HNH endonuclease, from Actinomycetes

Target sequence: MVWCGWRCVEYVDDGVRNWHGAVRNPRIRRRFWARCVPDLGSGCVVWTGAISGRGHGRFWVGQGWVVIAHRYAWALTHDQIPPAMIAHRCDNPICQNPDHLVASSPRENAMDWVHRRDTIGSPLRDVRGAHGRAIAIRQAVREGRDLTAVLAEGISDADRRQIPLW

Starting design of the binder: MNYRELWQEVMSGDVSLKGDKIIEKDGKLYYAVLVKDKDTGELYTQNIPFKTEKKLERFRKIFEIAIKNQ

A model of the two together, with the target as the first chain:
Amino acid sequence: MVWCGWRCVEYVDDGVRNWHGAVRNPRIRRRFWARCVPDLGSGCVVWTGAISGRGHGRFWVGQGWVVIAHRYAWALTHDQIPPAMIAHRCDNPICQNPDHLVASSPRENAMDWVHRRDTIGSPLRDVRGAHGRAIAIRQAVREGRDLTAVLAEGISDADRRQIPLW
Amino acid sequence: MNYRELWQEVMSGDVSLKGDKIIEKDGKLYYAVLVKDKDTGELYTQNIPFKTEKKLERFRKIFEIAIKNQ
């Protein structure tokens, strides 16, 4: 079960899959990055491929093996089998920028959840849900739109009334 | 050409990066790249405009990670 900045879960079963072969293969690495678009305003590297029901990128490595995209990005950068939990410090669940990926413990993950539950604009308060938010981010990048505006669209009317004017 | 187009051409394998540098011309900032066309072998340069040094640095950092060991 893998959590990424939100209650998205994929447990590690990859001990029998060839992670080192996948991250050391230049053709696979090139296909991976070709499905990404850098957004220089946020610093995120946004996944433009398939998105799971929980709002994460899905990357087909080959031979029927599909992984969560940011797990591949982490593994590629560290040349290691990815740990059970990798979070996004940017709160963009389809970001593949290794600088935005943090290996986290279950305790750290739970503490991050509590903070985000109470933060206006966070993934947990987005009216579109995790999947809808991820789809909107992907579409915005495809259209060259500003991610700030797309994220603001997910703020509820109630939350908008609580944003300070001063 | 913009940075997203450069990214796609390199990551698709249509061109390969052979050299790069940062240049400033008439007060405007460019990321200059030397690329080799995969199909023809032709070497040519492209100047990719950036509005700020911060954004160019941000792009260059992730671009380097993505092309490392290719």
């Amino acid at each position: 079960m893998v959590w990424c900045g939100w209650r998205c879960v994929e447990y590690v079963d990859d001990g029998v899959r060839n992670w080192h072969g996948a991250v050391r293969n230049p053709r696979i690495r090139r296909r991976f990055w070709a499905r990404c678009v850098p957004d220089l305003g946020s610093g995120c590297v946004v996944w433009t491929g398939a998105i799971s029901g929980r709002g994460h990128g899905r990357f087909w490595v080959g031979q029927g093996w599909v992984v969560i995209a940011h797990r591949y990005a982490w593994a590629l950068t560290h040349d290691q089998i990815p740990p059970a939990m990798i979070a996004h410090r940017c709160d963009n669940p389809i970001c593949q920028n290794p600088d935005h990926l943090v290996a986290s413990s279950p305790r750290e993950n739970a503490m991050d959840w509590v903070h985000r539950r109470d933060t206006i604009g966070s993934p947990l308060r987005d009216v579109r849900g995790a999947h809808g938010r991820a789809i909107a981010i992907r579409q915005a990048v495809r259209e060259g739109r500003d991610l700030t505006a797309v994220l603001a669209e997910g703020i509820s009317d109630a939350d908008r009334r609580q944003i300070p004017l001063w | 050409m913009n940075y997203r187009e450069l990214w796609q051409e390199v990551m698709s394998g249509d061109v390969s990066l052979k050299g790069d540098k940062i240049i400033e011309k008439d007060g405007k900032l460019y990321y200059a790249v030397l690329v080799k066309d995969k199909d023809t072998g032709e070497l040519y340069t492209q100047n990719i405009p950036f509005k700020t040094e911060k954004k160019l640095e941000r792009f260059r950092k992730i671009f380097e990670i993505a092309i490392k060991n290719q």

Everything said here about structure and binding is computed; none of it has been measured in an assay.

## Trial 1: R4L + Q8H

What happens when two polar residues of the binder's helix 1 change together? Arg4 packs on the target's Val37, forms a salt bridge with its Asp39 and hydrogen-bonds to the backbone of its Val141. Gln8 hydrogen-bonds to the backbone of the target's Cys36. R4L makes the first nonpolar; Q8H puts a ring at the second.

Prediction: Predicted affinity stays about level, and the working design is unchanged. Leu4 now packs on the target's Pro38, while His8 only grazes Val37. The new nonpolar contact may offset the lost polar ones, since leucine can pack but cannot form a salt bridge.

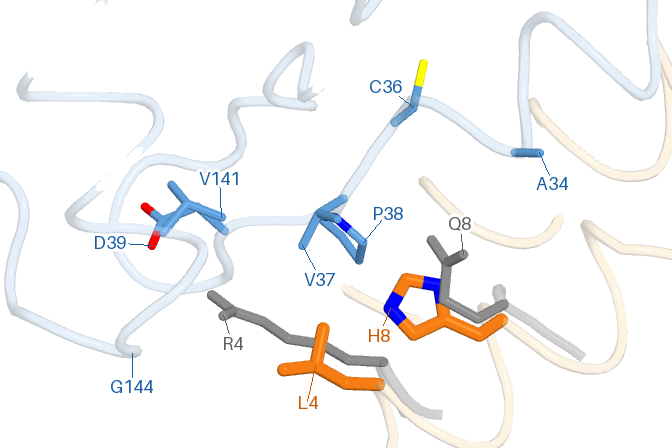
Close-up of R4L + Q8H, with the old side chains gray, the new ones orange and the target's residues blue, among them Val37, Pro38 and Asp39. In every panel, a dashed line is a polar contact in that particular model; the text follows the consensus of the predictions, so the two can differ.

## Trial 2: R4F + R58S

Can Arg4 give way to an aromatic ring while Arg58, on helix 2, shrinks to serine? In the working design Arg4 still reaches the target's Val37, Asp39 and Val141. Arg58 hydrogen-bonds to the backbone of the target's Leu40 and Gly41 and packs on Leu40 and Gly43.

Prediction: The pair is a much poorer predicted binder, so neither substitution is kept. The model settles on no reliable placement, and the new contacts cannot be read. Losing the charge at position 4 is not a sufficient explanation, because R4L loses it too and holds level. The bulk of the phenylalanine may matter, but so may the loss of Arg58.

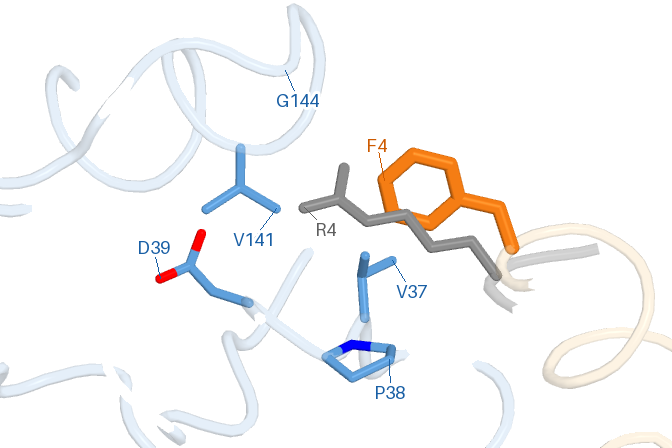
Close-up of R4F, with the target's Val37, Pro38, Asp39 and Val141 among the residues drawn.

## Trial 3: M11F + A66L

Do larger nonpolar side chains suit the area around the target's Trp33? Met11, on helix 1, packs on the target's Trp33 and Ala34. Ala66, on helix 2, packs on the same Trp33. Both substitutions add bulk.

Prediction: The enlarged pair is predicted to bind worse, and the working design stands. Phe11 keeps both of its neighbors, and Leu66 adds the target's Pro98 to Trp33. Elsewhere, though, the binder's Tyr3 loses its hydrogen bond to the backbone of Pro38, and Arg4 loses its salt bridge with Asp39. The extra size possibly pushes the helices out of their best fit.

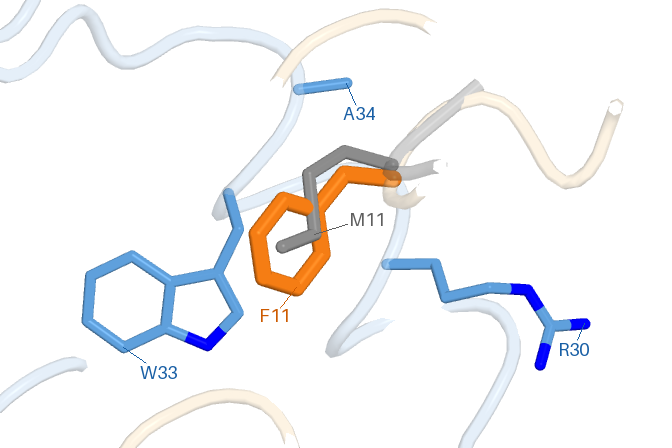
Close-up of M11F, with the target's Arg30, Trp33 and Ala34.

## Trial 4: K55W + I62N

What if one helix 2 position becomes aromatic and another becomes polar? Lys55 packs on the target's Leu40, and Ile62 packs on its Val45. K55W brings in a large ring, while I62N replaces a nonpolar side chain with an amide.

Prediction: Predicted affinity decreases, and both substitutions are dropped. Trp55 packs on the target's Leu40 and Gly41. Asn62 stays against Val45 and gains a hydrogen bond to Asn97, yet the binder's Arg58 no longer packs on Leu40. A polar side chain is probably a poor match for nonpolar Val45, although the trial cannot separate this from the effect of the tryptophan.

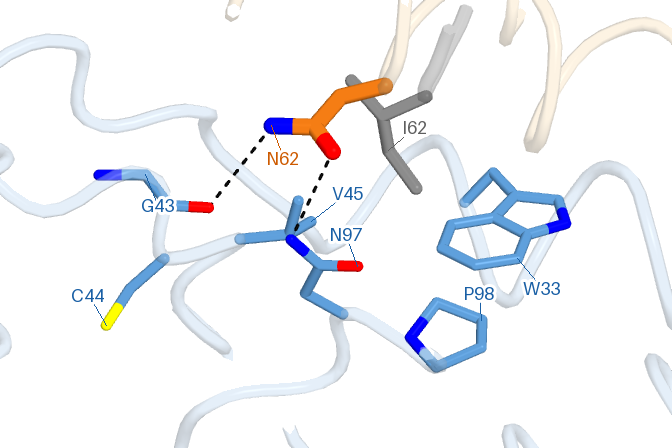
Close-up of I62N, with the target's Trp33, Val45, Asn97 and Pro98 among the residues drawn.

## Trial 5: F50L + F59E

How much does the binder depend on its two phenylalanines near the target's Leu40? Phe50 sits in a loop and Phe59 on helix 2, and both pack on that leucine. F50L keeps a nonpolar side chain; F59E introduces a negative charge.

Prediction: This combination is predicted to weaken binding severely, and the working design remains as it was. No dependable placement emerges from the model, so there are no new contacts to describe. The likelier culprit is glutamate, whose charge is ill suited to nonpolar Leu40, but F50L may contribute.

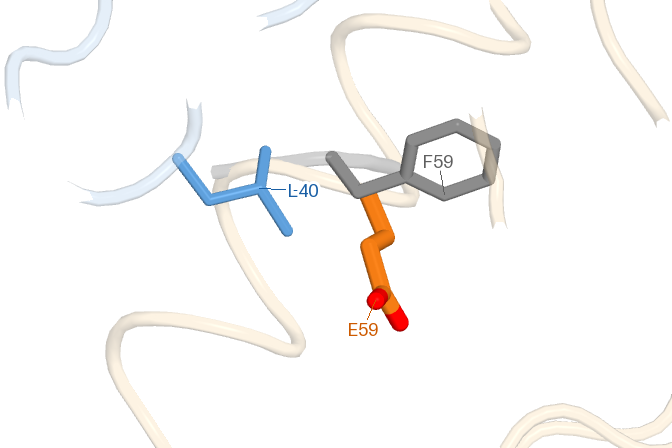
Close-up of F59E, the variant laid onto the earlier design's pose, with the target's Leu40.

## Trial 6: Q8L + R58Q

Are the side-chain hydrogen bonds at positions 8 and 58 worth keeping? Gln8 makes one to the backbone of the target's Cys36. Arg58 makes them to the backbone of Leu40 and Gly41, and also packs on Leu40 and Gly43.

Prediction: The double variant is a poorer predicted binder and is set aside. Leu8 only skims the target's Ala34, Cys36 and Val37, and Gln58 has just a light touch on Leu40. Leucine's side chain cannot hydrogen-bond, and glutamine is shorter than arginine. Giving up both sets of bonds at once may be what costs the design.

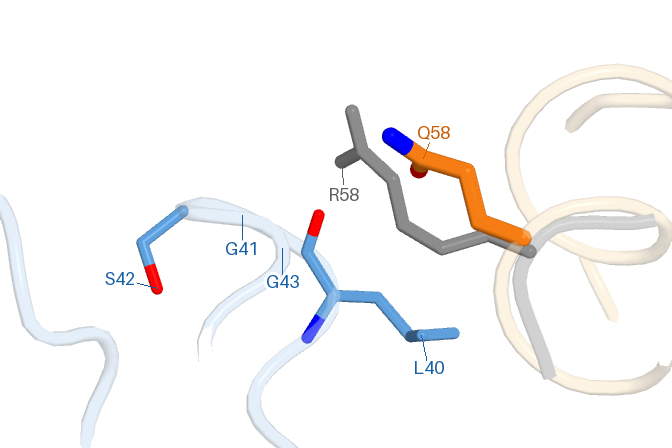
Close-up of R58Q, with the target's Leu40, Gly41, Ser42 and Gly43.

## Trial 7: S12P + K68M

Can two residues at the margin of the interface be made less polar? Ser12, on helix 1, lightly touches the target's Arg30 and Ala34. Lys68, on helix 2, has only slight contact with Arg29.

Prediction: Binding is predicted to weaken, so the working design keeps its serine and lysine. Pro12 does pack on the target's Ala34, while Met68 has no lasting contact. The hydrogen bonds from the binder's Tyr3 to the backbone of Pro38 and from Gln8 to that of Cys36 both disappear. Proline tends to disturb a helix, which could explain losses away from the substitution itself.

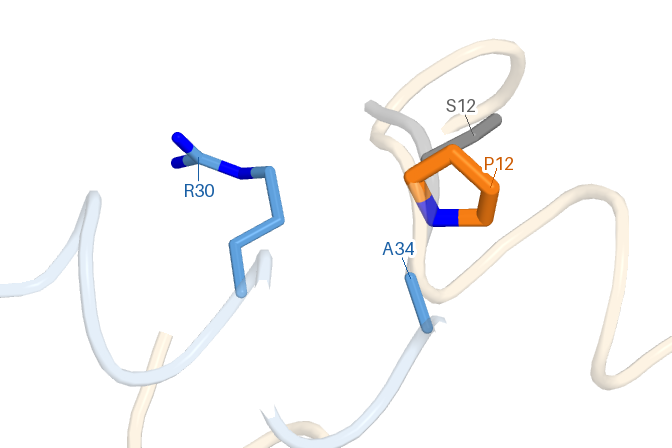
Close-up of S12P, with the target's Arg30 and Ala34.

## Trial 8: V10D + A66V

Does helix 1 accept a charge at position 10 while helix 2 takes a slightly larger residue at position 66? Val10 has no lasting contact with the target. Ala66 packs on the target's Trp33.

Prediction: The change is predicted to bind far worse, and neither substitution goes forward. Again the model gives no trustworthy placement. At position 66, extra bulk against Trp33 is one possible problem, as it is for A66L. The new charge at position 10 is another, and the contacts do not tell them apart.

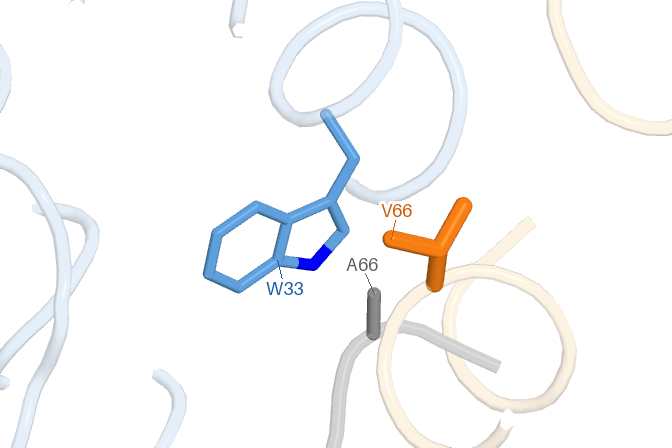
Close-up of A66V, the variant laid onto the earlier design's pose, with the target's Trp33.

## Trial 9: R4E + R58L

What follows when Arg4 reverses its charge and Arg58 becomes nonpolar? Arg4 has its salt bridge with the target's Asp39, its packing on Val37 and its hydrogen bond to the backbone of Val141. Arg58 bonds to the backbone of Leu40 and Gly41 and packs on Leu40 and Gly43.

Prediction: Predicted affinity falls, leaving the working design in place. Glu4 still packs on the target's Val37, and Leu58 retains the packing on Leu40 and Gly43, but the polar contacts of both arginines are gone. Glutamate near Asp39 puts two negative charges close together, a likely penalty.

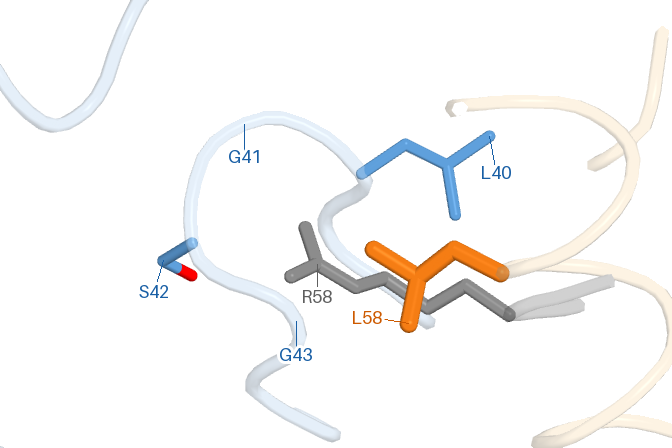
Close-up of R58L, with the target's Leu40, Gly41, Ser42 and Gly43.

## Trial 10: F59L + N69L

Can leucine serve at two places on helix 2? Phe59 packs on the target's Leu40. Asn69 touches the target only through its own backbone, which hydrogen-bonds to Arg29.

Prediction: The pair is predicted to strengthen binding, and both substitutions enter the working design. Leu59 still packs on the target's Leu40. Leu69 packs on Trp33, Leu76 and Thr77, and its backbone now bonds to Trp33. Replacing a polar side chain with a nonpolar one that covers this surface probably helps, though the trial does not isolate N69L.

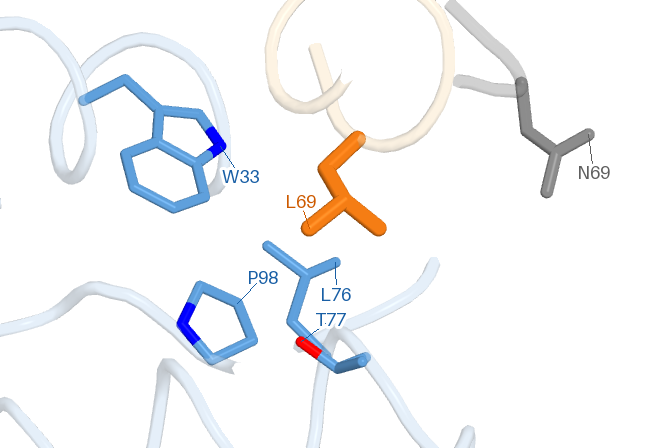
Close-up of N69L, the old binder laid onto the new pose, with the target's Trp33, Leu76, Thr77 and Pro98.

## Trial 11: R4F + I65W

Do two aromatic rings fit the updated working design? Arg4 now packs on the target's Val37 and Pro38, keeps the salt bridge with Asp39, and hydrogen-bonds to the backbone of Pro38 and Arg145. Ile65, on helix 2, packs on Trp33 and Pro98.

Prediction: With both rings in place, the design is a far poorer predicted binder, and the working design does not change. The interface cannot be placed reliably. Both substitutions add a bulky ring to an occupied site, so crowding is a reasonable suspicion, with no way to divide the blame.

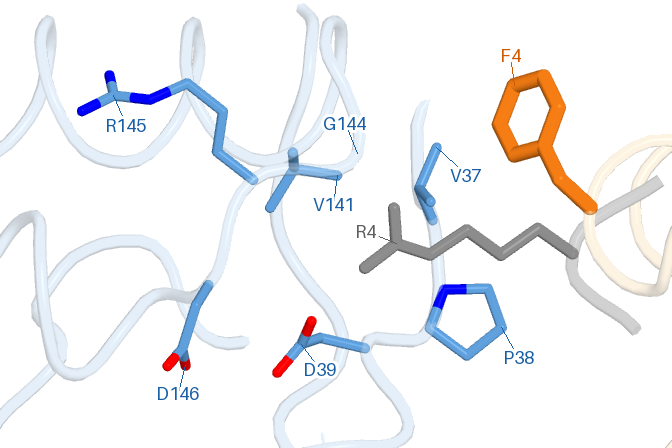
Close-up of R4F, with the target's Val37, Pro38, Asp39, Val141 and Arg145 among the residues drawn.

## Trial 12: R58E + I62V

Can Arg58 take the opposite charge while Ile62 is trimmed slightly? Arg58 hydrogen-bonds to the backbone of the target's Leu40 and Gly41 and packs on Leu40, Ser42 and Gly43. Ile62 packs on Pro38 and Leu40.

Prediction: There is next to no change in predicted affinity, and the substitutions are not adopted. Glu58 packs only on the target's Leu40, whereas Val62 keeps both of Ile62's neighbors. Valine is a close nonpolar stand-in for isoleucine, which may be why position 62 tolerates it. The loss of Arg58's bonds has no visible cost here, unless I62V masks one.

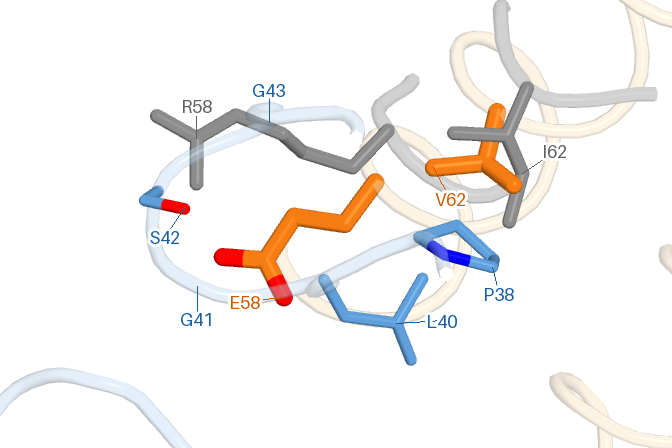
Close-up of R58E + I62V, with the target's Pro38, Leu40, Gly41, Ser42 and Gly43.

## Trial 13: M11V + Q70L

What do a smaller residue at position 11 and a nonpolar one at position 70 do near the target's Trp33? Met11 packs on that tryptophan. Gln70, in the loop at the binder's end, uses its backbone to hydrogen-bond to Arg29.

Prediction: Predicted affinity increases, and the working design takes on both substitutions. Val11 packs on the target's Trp33 and Ala34, and its backbone bonds to Arg30. Leu70 keeps the backbone bond to Arg29 and adds packing on Arg30 and Trp33. Nonpolar side chains of modest size seem to suit this surface, but the two effects are not separated.

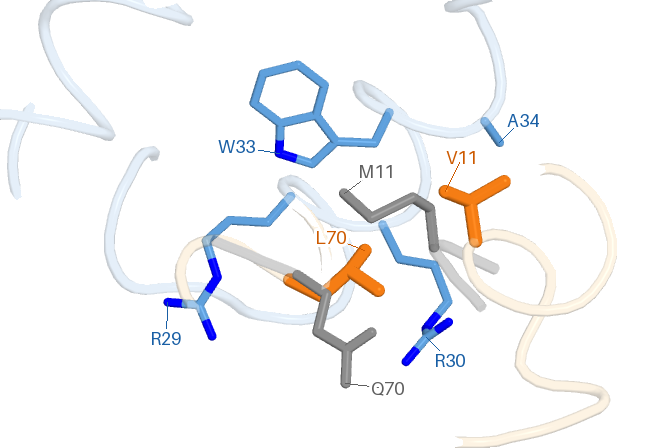
Close-up of M11V + Q70L, with the target's Arg29, Arg30, Trp33 and Ala34.

## Trial 14: K21R + F50M

Is there room to adjust two residues that now have no lasting contact with the target? Lys21 lies on a strand of the binder, away from the interface. Phe50, in its loop, no longer holds steadily to the target's Leu40.

Prediction: The variant is predicted to bind worse, and it is not carried forward. Arg21 remains out of contact, while Met50 does pack on the target's Leu40. The contacts therefore do not explain the drop; a gained contact is no guarantee of a better prediction.

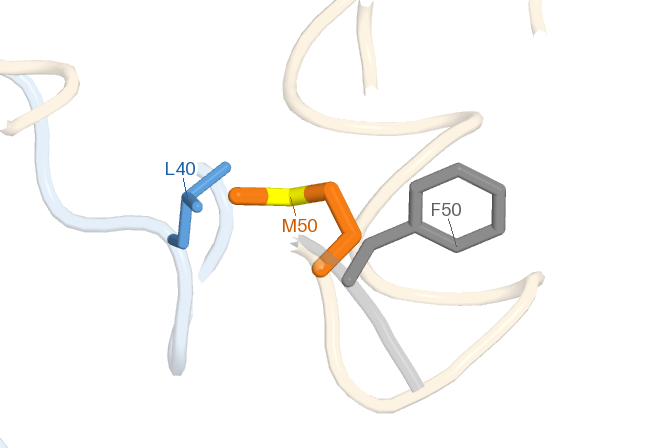
Close-up of F50M, with the target's Leu40.

## Trial 15: S12T + L59F

What does a little more bulk on each helix do? Ser12 lightly touches the target's Arg30. Leu59 packs on Leu40, and L59F returns this position to its starting residue.

Prediction: This is a better predicted binder, and both substitutions join the working design. Thr12 grazes the target's Arg30 and Ala34, and Phe59 packs on Leu40. Meanwhile the binder's Arg4 exchanges its salt bridge with Asp39 for a hydrogen bond to the backbone of Val141, and Trp7 regains one to that of Trp33. Phenylalanine's larger nonpolar surface may help against Leu40, though S12T could share the credit.

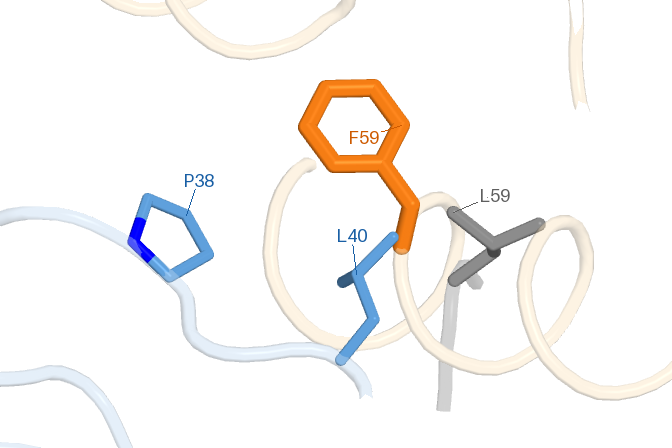
Close-up of L59F, with the target's Pro38 and Leu40.

## Trial 16: Y3F + R4F

Can two neighboring polar residues at the start of helix 1 both become phenylalanine? Tyr3 hydrogen-bonds to the backbone of the target's Pro38 and packs on Pro38 and Leu40. Arg4 packs on Val37 and Val141 and hydrogen-bonds to the backbone of Val141.

Prediction: Together they are predicted to weaken binding drastically, and the working design is retained. The model finds no dependable placement. Phenylalanine's side chain cannot hydrogen-bond, so both of these bonds would be lost, a plausible but unisolated cause.

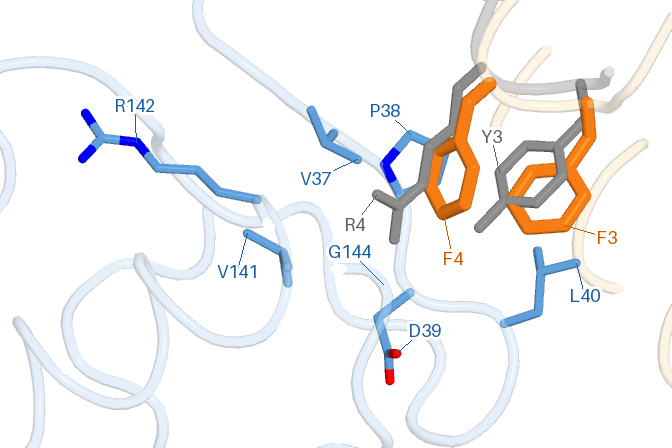
Close-up of R4F + Y3F, with the target's Val37, Pro38, Asp39, Leu40 and Val141 among the residues drawn.

## The final design

The best design overall is the one from trial 15. It differs from the start by M11V + S12T + N69L + Q70L, with position 59 back to phenylalanine, and it is predicted to bind far better than the starting design.

Final design: MNYRELWQEVVTGDVSLKGDKIIEKDGKLYYAVLVKDKDTGELYTQNIPFKTEKKLERFRKIFEIAIKLL

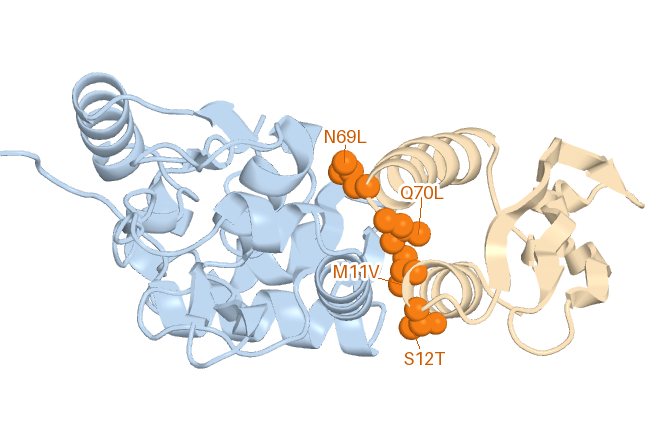
The whole final complex, with the target pale blue, the binder pale orange, and the side chains that differ from the start shown as orange spheres.

## What this target wants from a binder

The predictions favor a nonpolar patch around the target's Trp33. Compact valine at position 11 and leucine at positions 69 and 70 all arrive in improved designs. Alanine at position 66 is worth keeping, since both larger replacements appear in weaker predictions, always with a partner substitution.

Around the target's Leu40, position 59 favors a nonpolar side chain: phenylalanine and leucine both work, while glutamate appears in a severe loss. Phenylalanine is also the safer choice at position 50. Position 62 favors isoleucine or valine over asparagine.

At position 4, arginine is favored. Leucine holds level once, glutamate accompanies a loss, and phenylalanine appears in three severe losses, though never alone. The salt bridge with the target's Asp39 is not indispensable, because the final design lacks it. Arg58 offers useful hydrogen bonds to the target's backbone, but the level result with glutamate leaves their value uncertain. Gln8 is similar: histidine holds level, and leucine accompanies a loss.

The predictions also advise against proline at position 12 and aspartate at position 10, again with the doubt that comes from paired substitutions. Trp7, which bonds to the target's backbone and packs on Trp33, and Lys61, which forms a salt bridge with Asp99, are never varied, so their importance is inferred from contacts alone.